# Mutating a nanobody against a DUF3253 domain protein

The starting design was a 122-residue nanobody directed at a DUF3253 domain-containing protein from Aquiflexum gelatinilyticum. All structures were modeled, and every statement about binding is a prediction drawn from those models, not a measurement.

Target sequence: MANFPDSENPNILTLAIMEMCRVRKGEEFRPEDVVKWLFPESWEYFVEDVHAAMDDLQKKGKIEVLENGEPVCSEGFANADLRIRSKS

Starting nanobody: QVQLQESGGGLVQAGDSLRLSCTTSGSISSLNPMGWFRQAPGEEREFGASITDSGITNYADSVKGRFTISRDNAKNTVYLQMNSLKAEDTAVYYCAAWRLLRSGSSGYAEYWGQGTQVTVSS

In silico complex, binder last:
Amino acid sequence: MANFPDSENPNILTLAIMEMCRVRKGEEFRPEDVVKWLFPESWEYFVEDVHAAMDDLQKKGKIEVLENGEPVCSEGFANADLRIRSKS
Amino acid sequence: QVQLQESGGGLVQAGDSLRLSCTTSGSISSLNPMGWFRQAPGEEREFGASITDSGITNYADSVKGRFTISRDNAKNTVYLQMNSLKAEDTAVYYCAAWRLLRSGSSGYAEYWGQGTQVTVSS
């Protein structure tokens, strides 16, 4: 098993997603909202990256991913209108 | 390759203020955004504040109204002014920066400092 590579320097987008969970206080949001918030002038370049961070957090059980209000596995949902909500 | 160096950490009393500095090895105008993250003992690192090269700022809910991020391009430095410090602000504070790689790719480079300890005693 590779060392935990983000034990010193975690992925910034996973940190940003978790912060938006705190700011939104349980309200759902789009992954794009995270990169628009952090990178307002260049957010489009980070859309695939924030989806990857979302997938990682979902696999770790840190967040819920929703489609049409229903929890989903985000794998295979290219261009889906996905939403994120903090786990309660 | 960009190097980031934090300074200004230390031990203070609750209610005190402290200013952190993050100096870069090159012009910070190529770094967008820059920001501060923090990691308390036994916790995961969390977002604190960010600033874009055009001056747009964002703050974590837990520090909003008490912390102010600013940048000085002439000094290649980003500051975090921390006022009304609380015991829960005790953490290692990390500077971070991003550079968009514009050679026809969507890639980016991500840089972190070594961290500076801030300890707030009650």
């Amino acid at each position: 098993m590779a060392n935990f590579p983000d034990s010193e320097n975690p992925n910034i987008l996973t940190l940003a997603i978790m912060e938006m969970c705190r700011v939104r206080k349980g309200e759902e949001f789009r992954p794009e909202d995270v990169v628009k918030w952090l990178f307002p002038e260049s957010w489009e370049y980070f859309v695939e990256d924030v989806h990857a961070a979302m997938d990682d957090l979902q696999k770790k059980g840190k967040i819920e991913v929703l489609e049409n209000g229903e929890p989903v596995c985000s794998e295979g949902f290219a261009n889906a209108d996905l939403r994120i909500r903090s786990k309660s | 390759q960009v190097q980031l160096q934090e300074s200004g950490g230390g031990l203070v009393q609750a209610g005190d203020s402290l200013r952190l500095s993050c100096t870069t090895s090159g012009s910070i105008s190529s770094l967008n955004p820059m920001g501060w993250f923090r990691q308390a003992p036994g916790e995961e690192r969390e977002f604190g504040a960010s600033i874009t090269d055009s001056g747009i700022t964002n703050y974590a809910d837990s520090v909003k109204g008490r912390f102010t991020i600013s940048r000085d391009n002439a000094k290649n430095t980003v500051y975090l002014q921390m006022n009304s410090l609380k015991a829960e602000d005790t953490a290692v504070y990390y500077c971070a920066a991003w550079r968009l790689l514009r050679s026809g790719s969507s890639g980016y480079a991500e840089y972190w400092g070594q961290g500076t300890q801030v300890t707030v005693s009650s």

Residues are numbered sequentially along each chain, without an antibody numbering scheme. The nanobody engaged the target with its framework and all three CDRs. Framework F37 and F47 lay against target helix residues I12, L15, E19 and W37, while framework E44 formed a salt bridge with target K62. CDR1 and CDR2 met the target's F39–E41 loop, and CDR3 reached target I12, Y45, F46 and D49. Each round was compared with the incumbent, the best design up to that point.

## Round 1: S50R and Y108Q

Predicted affinity fell after S50R and Y108Q. In CDR2, S50 had only grazed target L38, while Y108 in CDR3 had rested on target F46 and D49. The variant had no reliable pose, so the cost of a bulky arginine could not be separated from that of losing the ring.

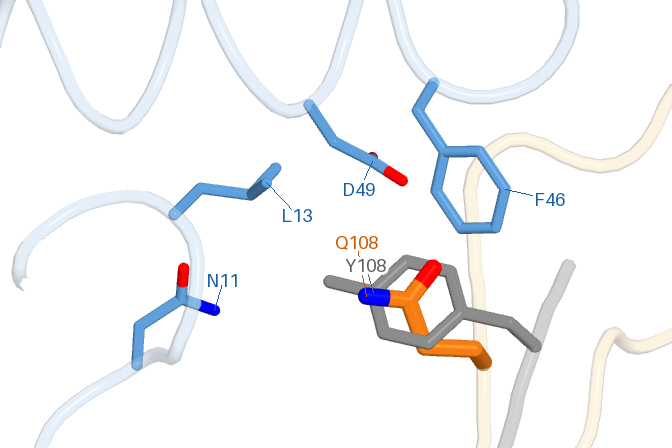
Y108Q is shown with target N11, L13, F46 and D49, with the old side chain gray, the new one orange and target residues blue. These views use one predicted model apiece and draw its polar contacts as dashes; the text counts only contacts that most of the models share.

## Round 2: Y108K

Y108K alone also seemed to leave predicted affinity lower. Lysine might in principle pair with target D49, but no dependable pose emerged. A positive charge here apparently could not replace tyrosine's packing on target F46 and D49.

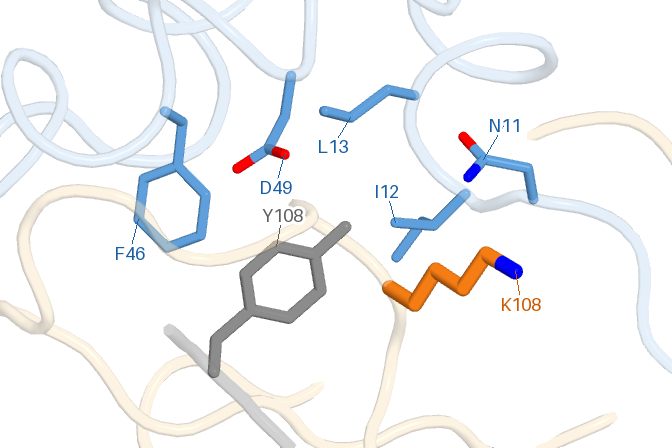
Y108K, laid onto the earlier design's pose, is shown with target N11, I12, L13, F46 and D49.

## Round 3: N58L and E110M

With N58L and E110M, engagement was expected to be impaired. N58 in CDR2 had hydrogen-bonded to target W37, including its backbone, and E110 in CDR3 had touched target I12. Leucine cannot make those side-chain hydrogen bonds, a possible cause, although the variant's placement was too uncertain to confirm it.

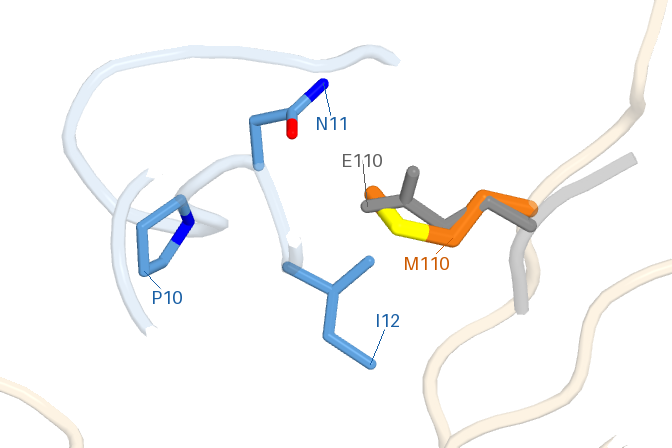
E110M is shown with target P10, N11 and I12.

## Round 4: D53S, Y108F and E110A

Modeled association deteriorated with D53S, Y108F and E110A. Serine removed a CDR2 negative charge close to target E41, which would ordinarily help. However, the binder also gave up the Y108 hydroxyl and most of the side chain that met target I12. No trustworthy pose was available to apportion the loss.

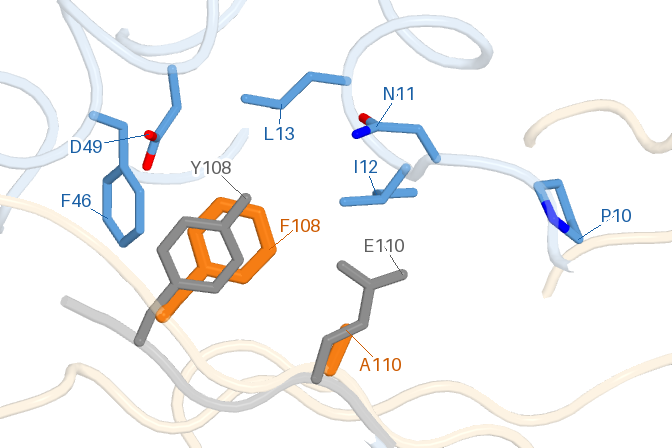
Y108F and E110A are shown with target P10, N11, I12, L13, F46 and D49.

## Round 5: N58R and Y108N

The N58R and Y108N variant was predicted to bind far more tightly and became the incumbent. R58 kept the packing and backbone hydrogen bond at target W37. N108 still touched target F46 and now hydrogen-bonded to D49.

Elsewhere, binder A96 gained contact with target I12, E110 with target N11, and W112 with the target P10 backbone, while T52 left target P40. This suggested a snugger seating on the target's P10–I12 segment, though neither mutation could be credited alone.

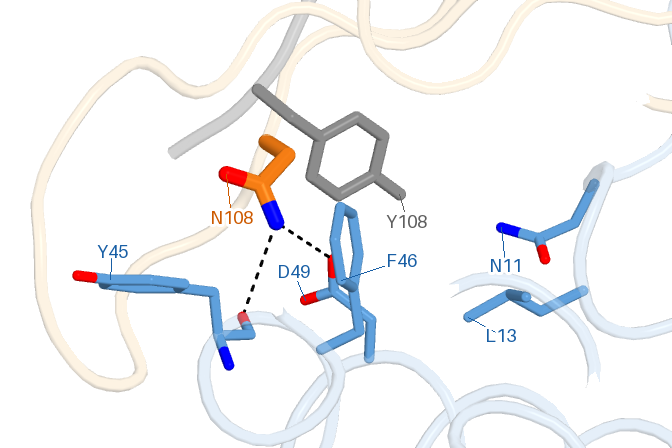
Y108N is shown with target N11, L13, Y45, F46 and D49.

## Round 6: S54G and I56V

Predicted affinity was essentially unchanged after S54G and I56V, and the incumbent stayed. Glycine lost the CDR2 hydrogen bond to target E41, and valine reached target P40 but no longer E41. Binder T52 picked up a hydrogen bond to E41, which may have compensated.

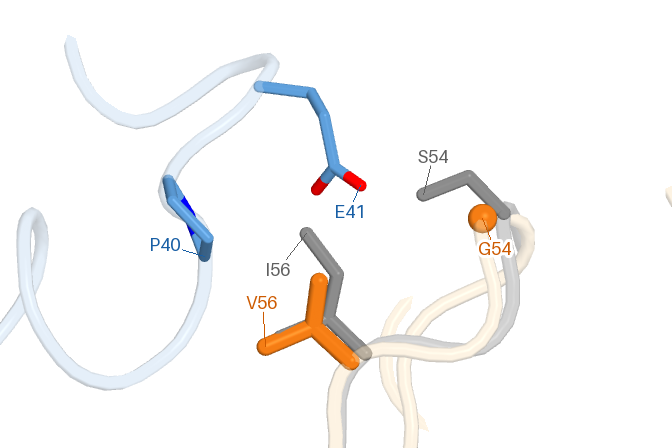
I56V and S54G are shown with target P40 and E41.

## Round 7: R58N and E110D

R58N and E110D appeared to leave predicted affinity far lower. Both residues kept their predecessors' contacts, N58 with target W37 and D110 with target N11 and I12. A hydrogen bond from the binder's D61 backbone to target E19 disappeared, but the contacts hardly explained so large a drop.

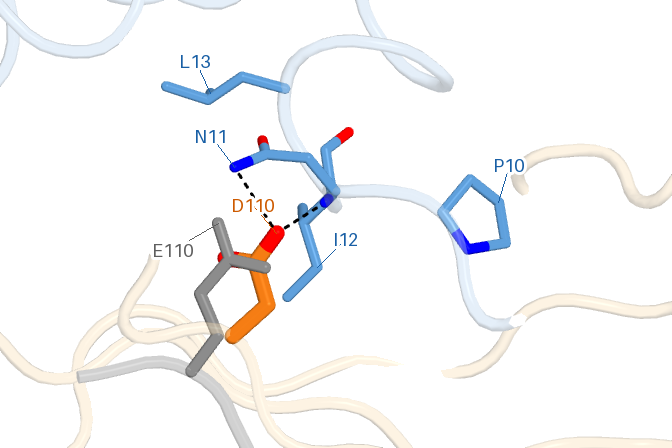
E110D is shown with target P10, N11, I12 and L13.

## Round 8: S103N, G104M and S106T

Taking on S103N, G104M and S106T was expected to impair engagement severely. In CDR3, S103 and G104 had made no lasting target contact, and S106 only brushed target E48 and D49. The variant could not be placed reliably. Larger side chains, particularly in place of glycine, may have disturbed the loop's shape.

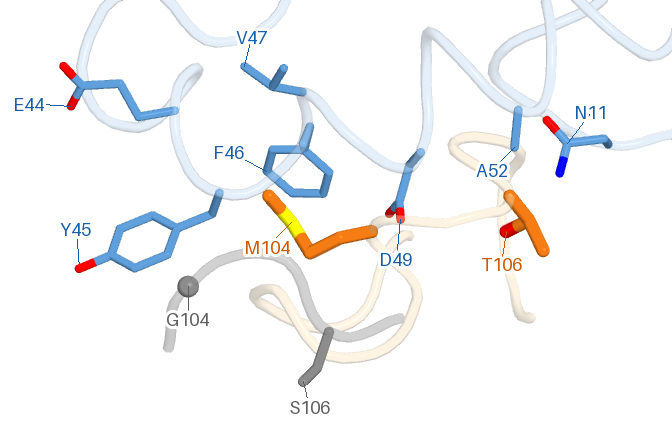
G104M and S106T, laid onto the earlier design's pose, are shown with target residues including Y45, F46, V47 and D49.

## Round 9: Y59W, G104F and S105P

With Y59W, G104F and S105P, modeled association deteriorated sharply, again without a credible pose. Y59 in CDR2 had scarcely met target W37, and the other two residues had no stable target contact. Replacing glycine and adding proline both restrict a backbone, so CDR3 conformation was again a plausible but unproven cause.

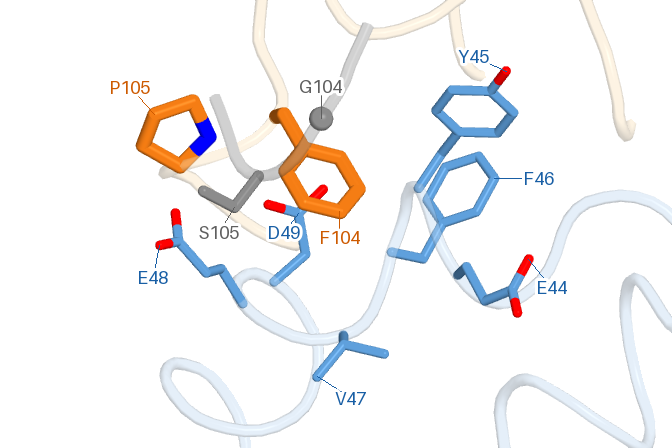
G104F and S105P, laid onto the earlier design's pose, are shown with target E44 through D49.

## Round 10: R58N, N108Y and E110L

The R58N, N108Y and E110L variant was predicted to bind far more loosely and had no secure pose. It reversed round 5 and put leucine where E110 had hydrogen-bonded to target N11 and the I12 backbone. The reversal alone could account for much of the loss, leaving leucine's share uncertain.

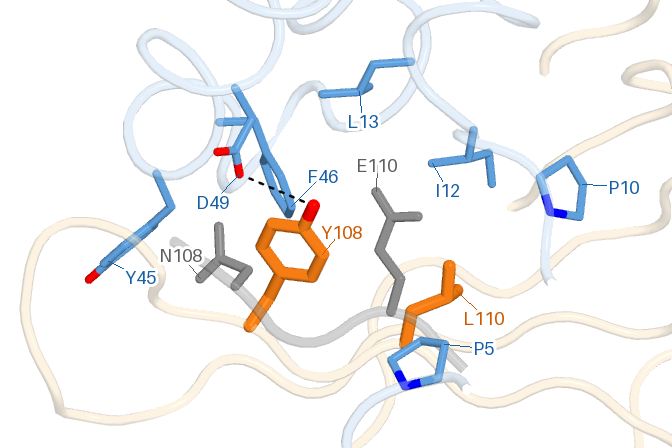
E110L and N108Y are shown with target residues including P10, I12, F46 and D49.

## Round 11: P33L, N108Y and E110D

Predicted affinity improved after P33L, N108Y and E110D, and all three were carried forward. L33 in CDR1 packed on target F39, as proline had. Y108 hydrogen-bonded to target N11 and lay against D49, while D110 kept the hydrogen bonds to target N11 and I12. Binder F47, T52 and A60 gained contact with target A16, F39 and E19, respectively, and binder D53 no longer sat near the like-charged target E41.

Because D110 and Y108 were acceptable here, R58N became a likelier contributor to the losses in rounds 7 and 10.

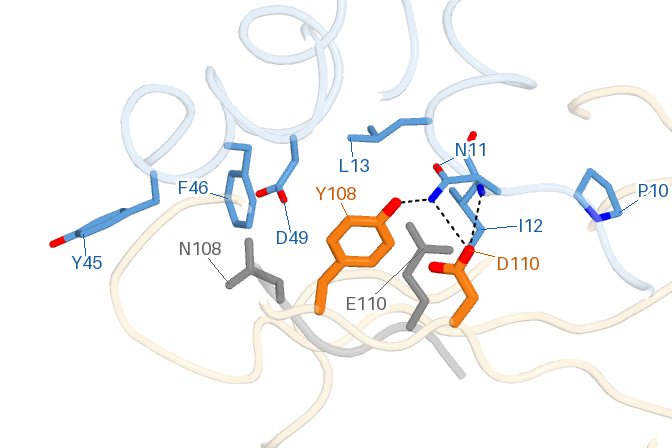
E110D and N108Y are shown with target residues including N11, I12, F46 and D49.

## Round 12: D110N

D110N seemed to raise predicted affinity further and was retained. Asparagine kept the hydrogen bond to the target I12 backbone and exchanged the one to N11 for one to the P10 backbone. Unlike aspartate, its amide can donate to a backbone carbonyl, and shedding a negative charge may also suit this acidic target.

Binder W98 gained a hydrogen bond to target N11 but left F39. Binder R45 and Y108 lost their contacts with target N9 and D49, respectively.

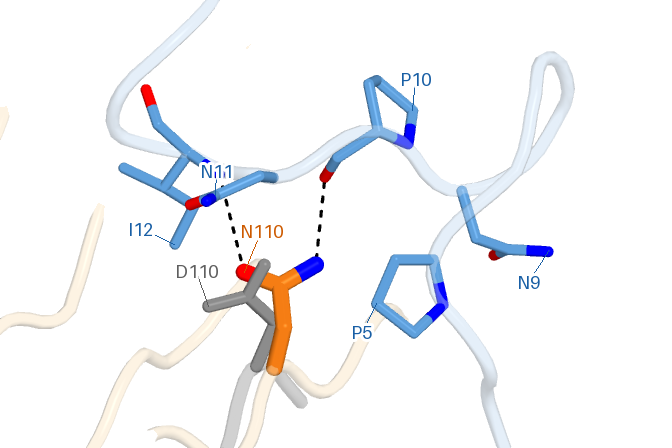
D110N is shown with target P5, N9, P10, N11 and I12.

## Round 13: W98K

W98K was expected to enhance engagement, and it entered the incumbent. In CDR3, W98 had packed on target I12, L13, F46 and D49. Lysine kept the contacts with the hydrophobic residues and the hydrogen bond to target N11, and it formed a salt bridge with D49. A greasy stem ending in a positive charge probably suited this mixed surface.

Binder F47 also reached target L15, and S54 and I56 engaged target E41, although the gain came with some losses, including N110's bond to target P10.

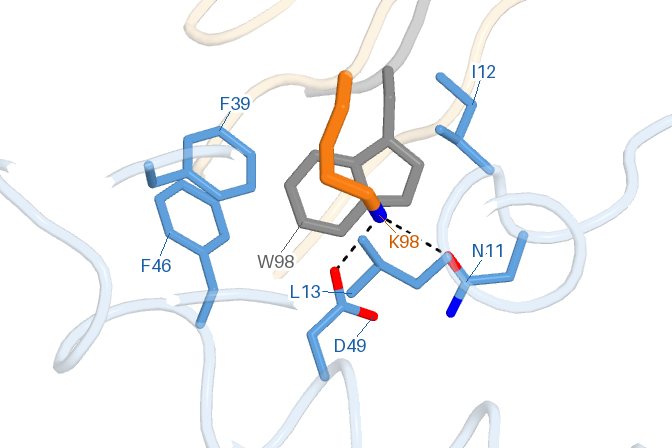
W98K is shown with target N11, I12, L13, F39, F46 and D49.

## Round 14: A96L and Y108F

Modeled association worsened greatly with A96L and Y108F, and no convincing pose was found. A96, at the base of CDR3, had sat against target I12, where leucine may not fit. Y108 had by then been hydrogen-bonding to the target Y45 backbone, a bond that could require its hydroxyl.

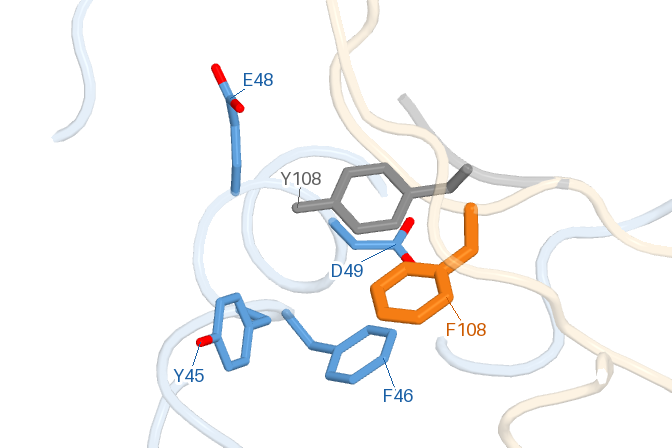
Y108F, laid onto the earlier design's pose, is shown with target Y45, F46, E48 and D49.

## Round 15: L33P and K98W

The L33P and K98W variant was predicted to bind much more loosely. Tryptophan retained hydrophobic packing but lost the salt bridge to target D49 and the hydrogen bond to N11. P33 still touched target F39, yet binder F47 left target L15 and A16, and binder D53 again approached target E41. The drop exceeded what undoing round 13 would suggest, implying that L33 also mattered, perhaps by setting how the binder sat.

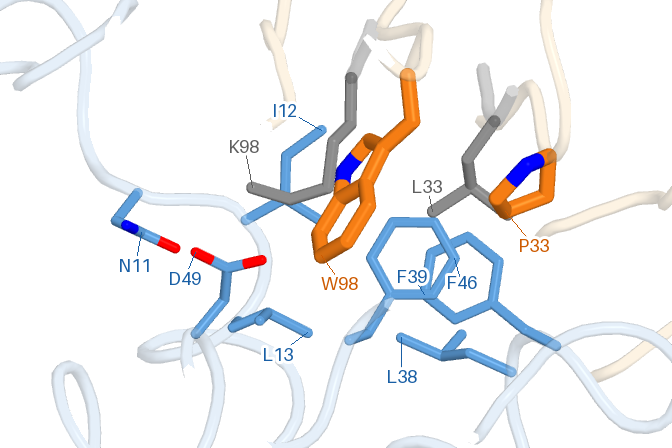
K98W and L33P are shown with target residues including I12, F39, F46 and D49.

## Round 16: L33F, S54Y and Y108F

Predicted affinity was reduced after L33F, S54Y and Y108F. F33 reached beyond target F39 to I12 and L38, but binder F47 again lost target L15 and A16. Y54 and F108 still packed on the target, though without the hydrogen bonds to E41 and the Y45 backbone. The added aromatic contact apparently did not repay these losses.

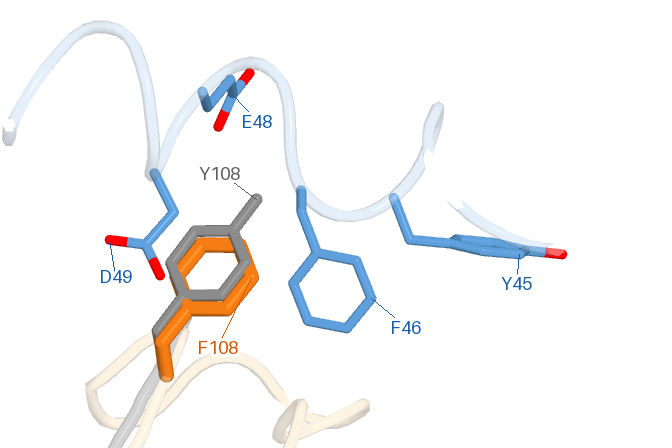
Y108F is shown with target Y45, F46, E48 and D49.

## Round 17: N32R, Y59F and L100Y

N32R, Y59F and L100Y appeared to leave predicted affinity where it was, and they were not adopted. R32 in CDR1 still met target F46, F59 remained marginal to target W37, and Y100 in CDR3 covered target Y45 and F46 as leucine had. These positions seemed tolerant when their packing was preserved.

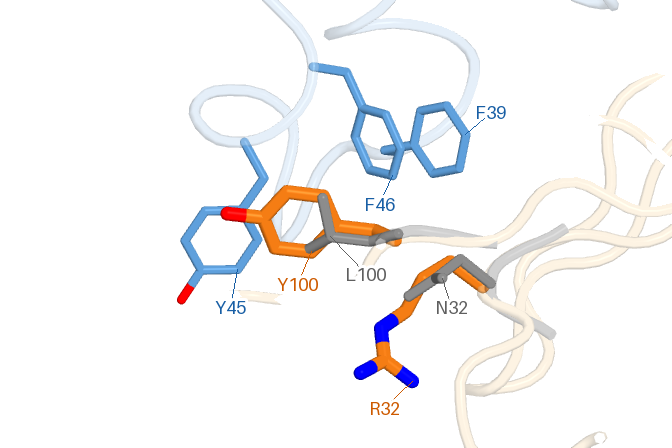
L100Y and N32R are shown with target F39, Y45 and F46.

## Round 18: S50W

S50W was expected to impair engagement severely. Tryptophan packed on target W37 and L38, where serine had made only glancing contact with L38. However, binder R58 lost target L38, and binder A60 and D61 lost target E19. The large ring probably wedged the neighboring surfaces apart.

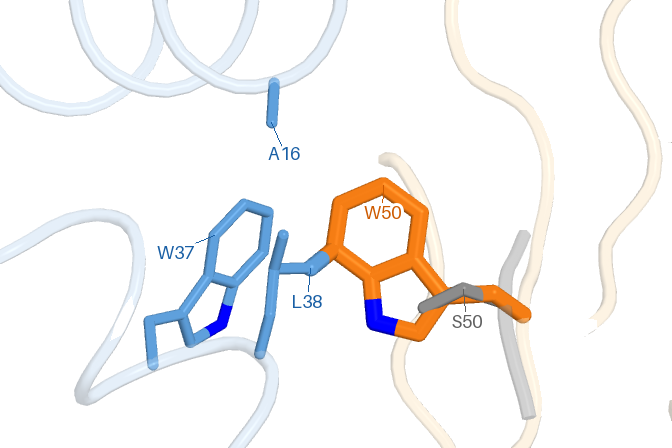
S50W is shown with target A16, W37 and L38.

## The final design and what the target favors

The best design was the round 13 incumbent, which differed from the start by P33L, N58R, W98K and E110N. Its interface was modeled with confidence, and it was predicted to bind far better than the starting nanobody.

Final nanobody: QVQLQESGGGLVQAGDSLRLSCTTSGSISSLNLMGWFRQAPGEEREFGASITDSGITRYADSVKGRFTISRDNAKNTVYLQMNSLKAEDTAVYYCAAKRLLRSGSSGYANYWGQGTQVTVSS

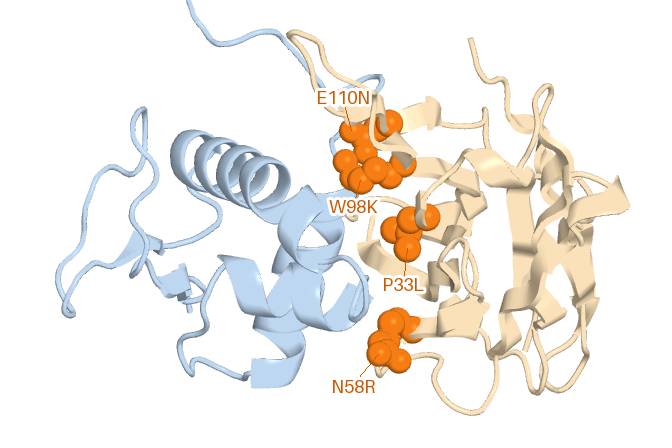
The final complex is shown with the target pale blue, the binder pale orange and side chains that differ from the start as orange spheres.

The predictions favored hydrophobic coverage with a few well-placed polar groups. Framework F37, F47 and W112, never mutated, covered the target surface around I12, L15, A16 and W37. Single mutations gave the clearest preferences: lysine at binder position 98, lying across target I12, L13 and F46 and pairing with D49, and neutral asparagine at 110, bonding to the target I12 backbone. Combined mutations supported leucine at 33 against target F39, arginine at 58 along target W37 and L38, and a side chain at 108 able both to pack and to hydrogen-bond, such as tyrosine or asparagine.

The predictions disfavored bulk at binder position 50 and lysine at 108. Variants that enlarged A96 or G104, placed phenylalanine at 108 or made 110 nonpolar also fared worse, though always alongside other mutations. Added contact was not favored when it displaced the binder's framework from the target helix carrying L15, A16 and E19.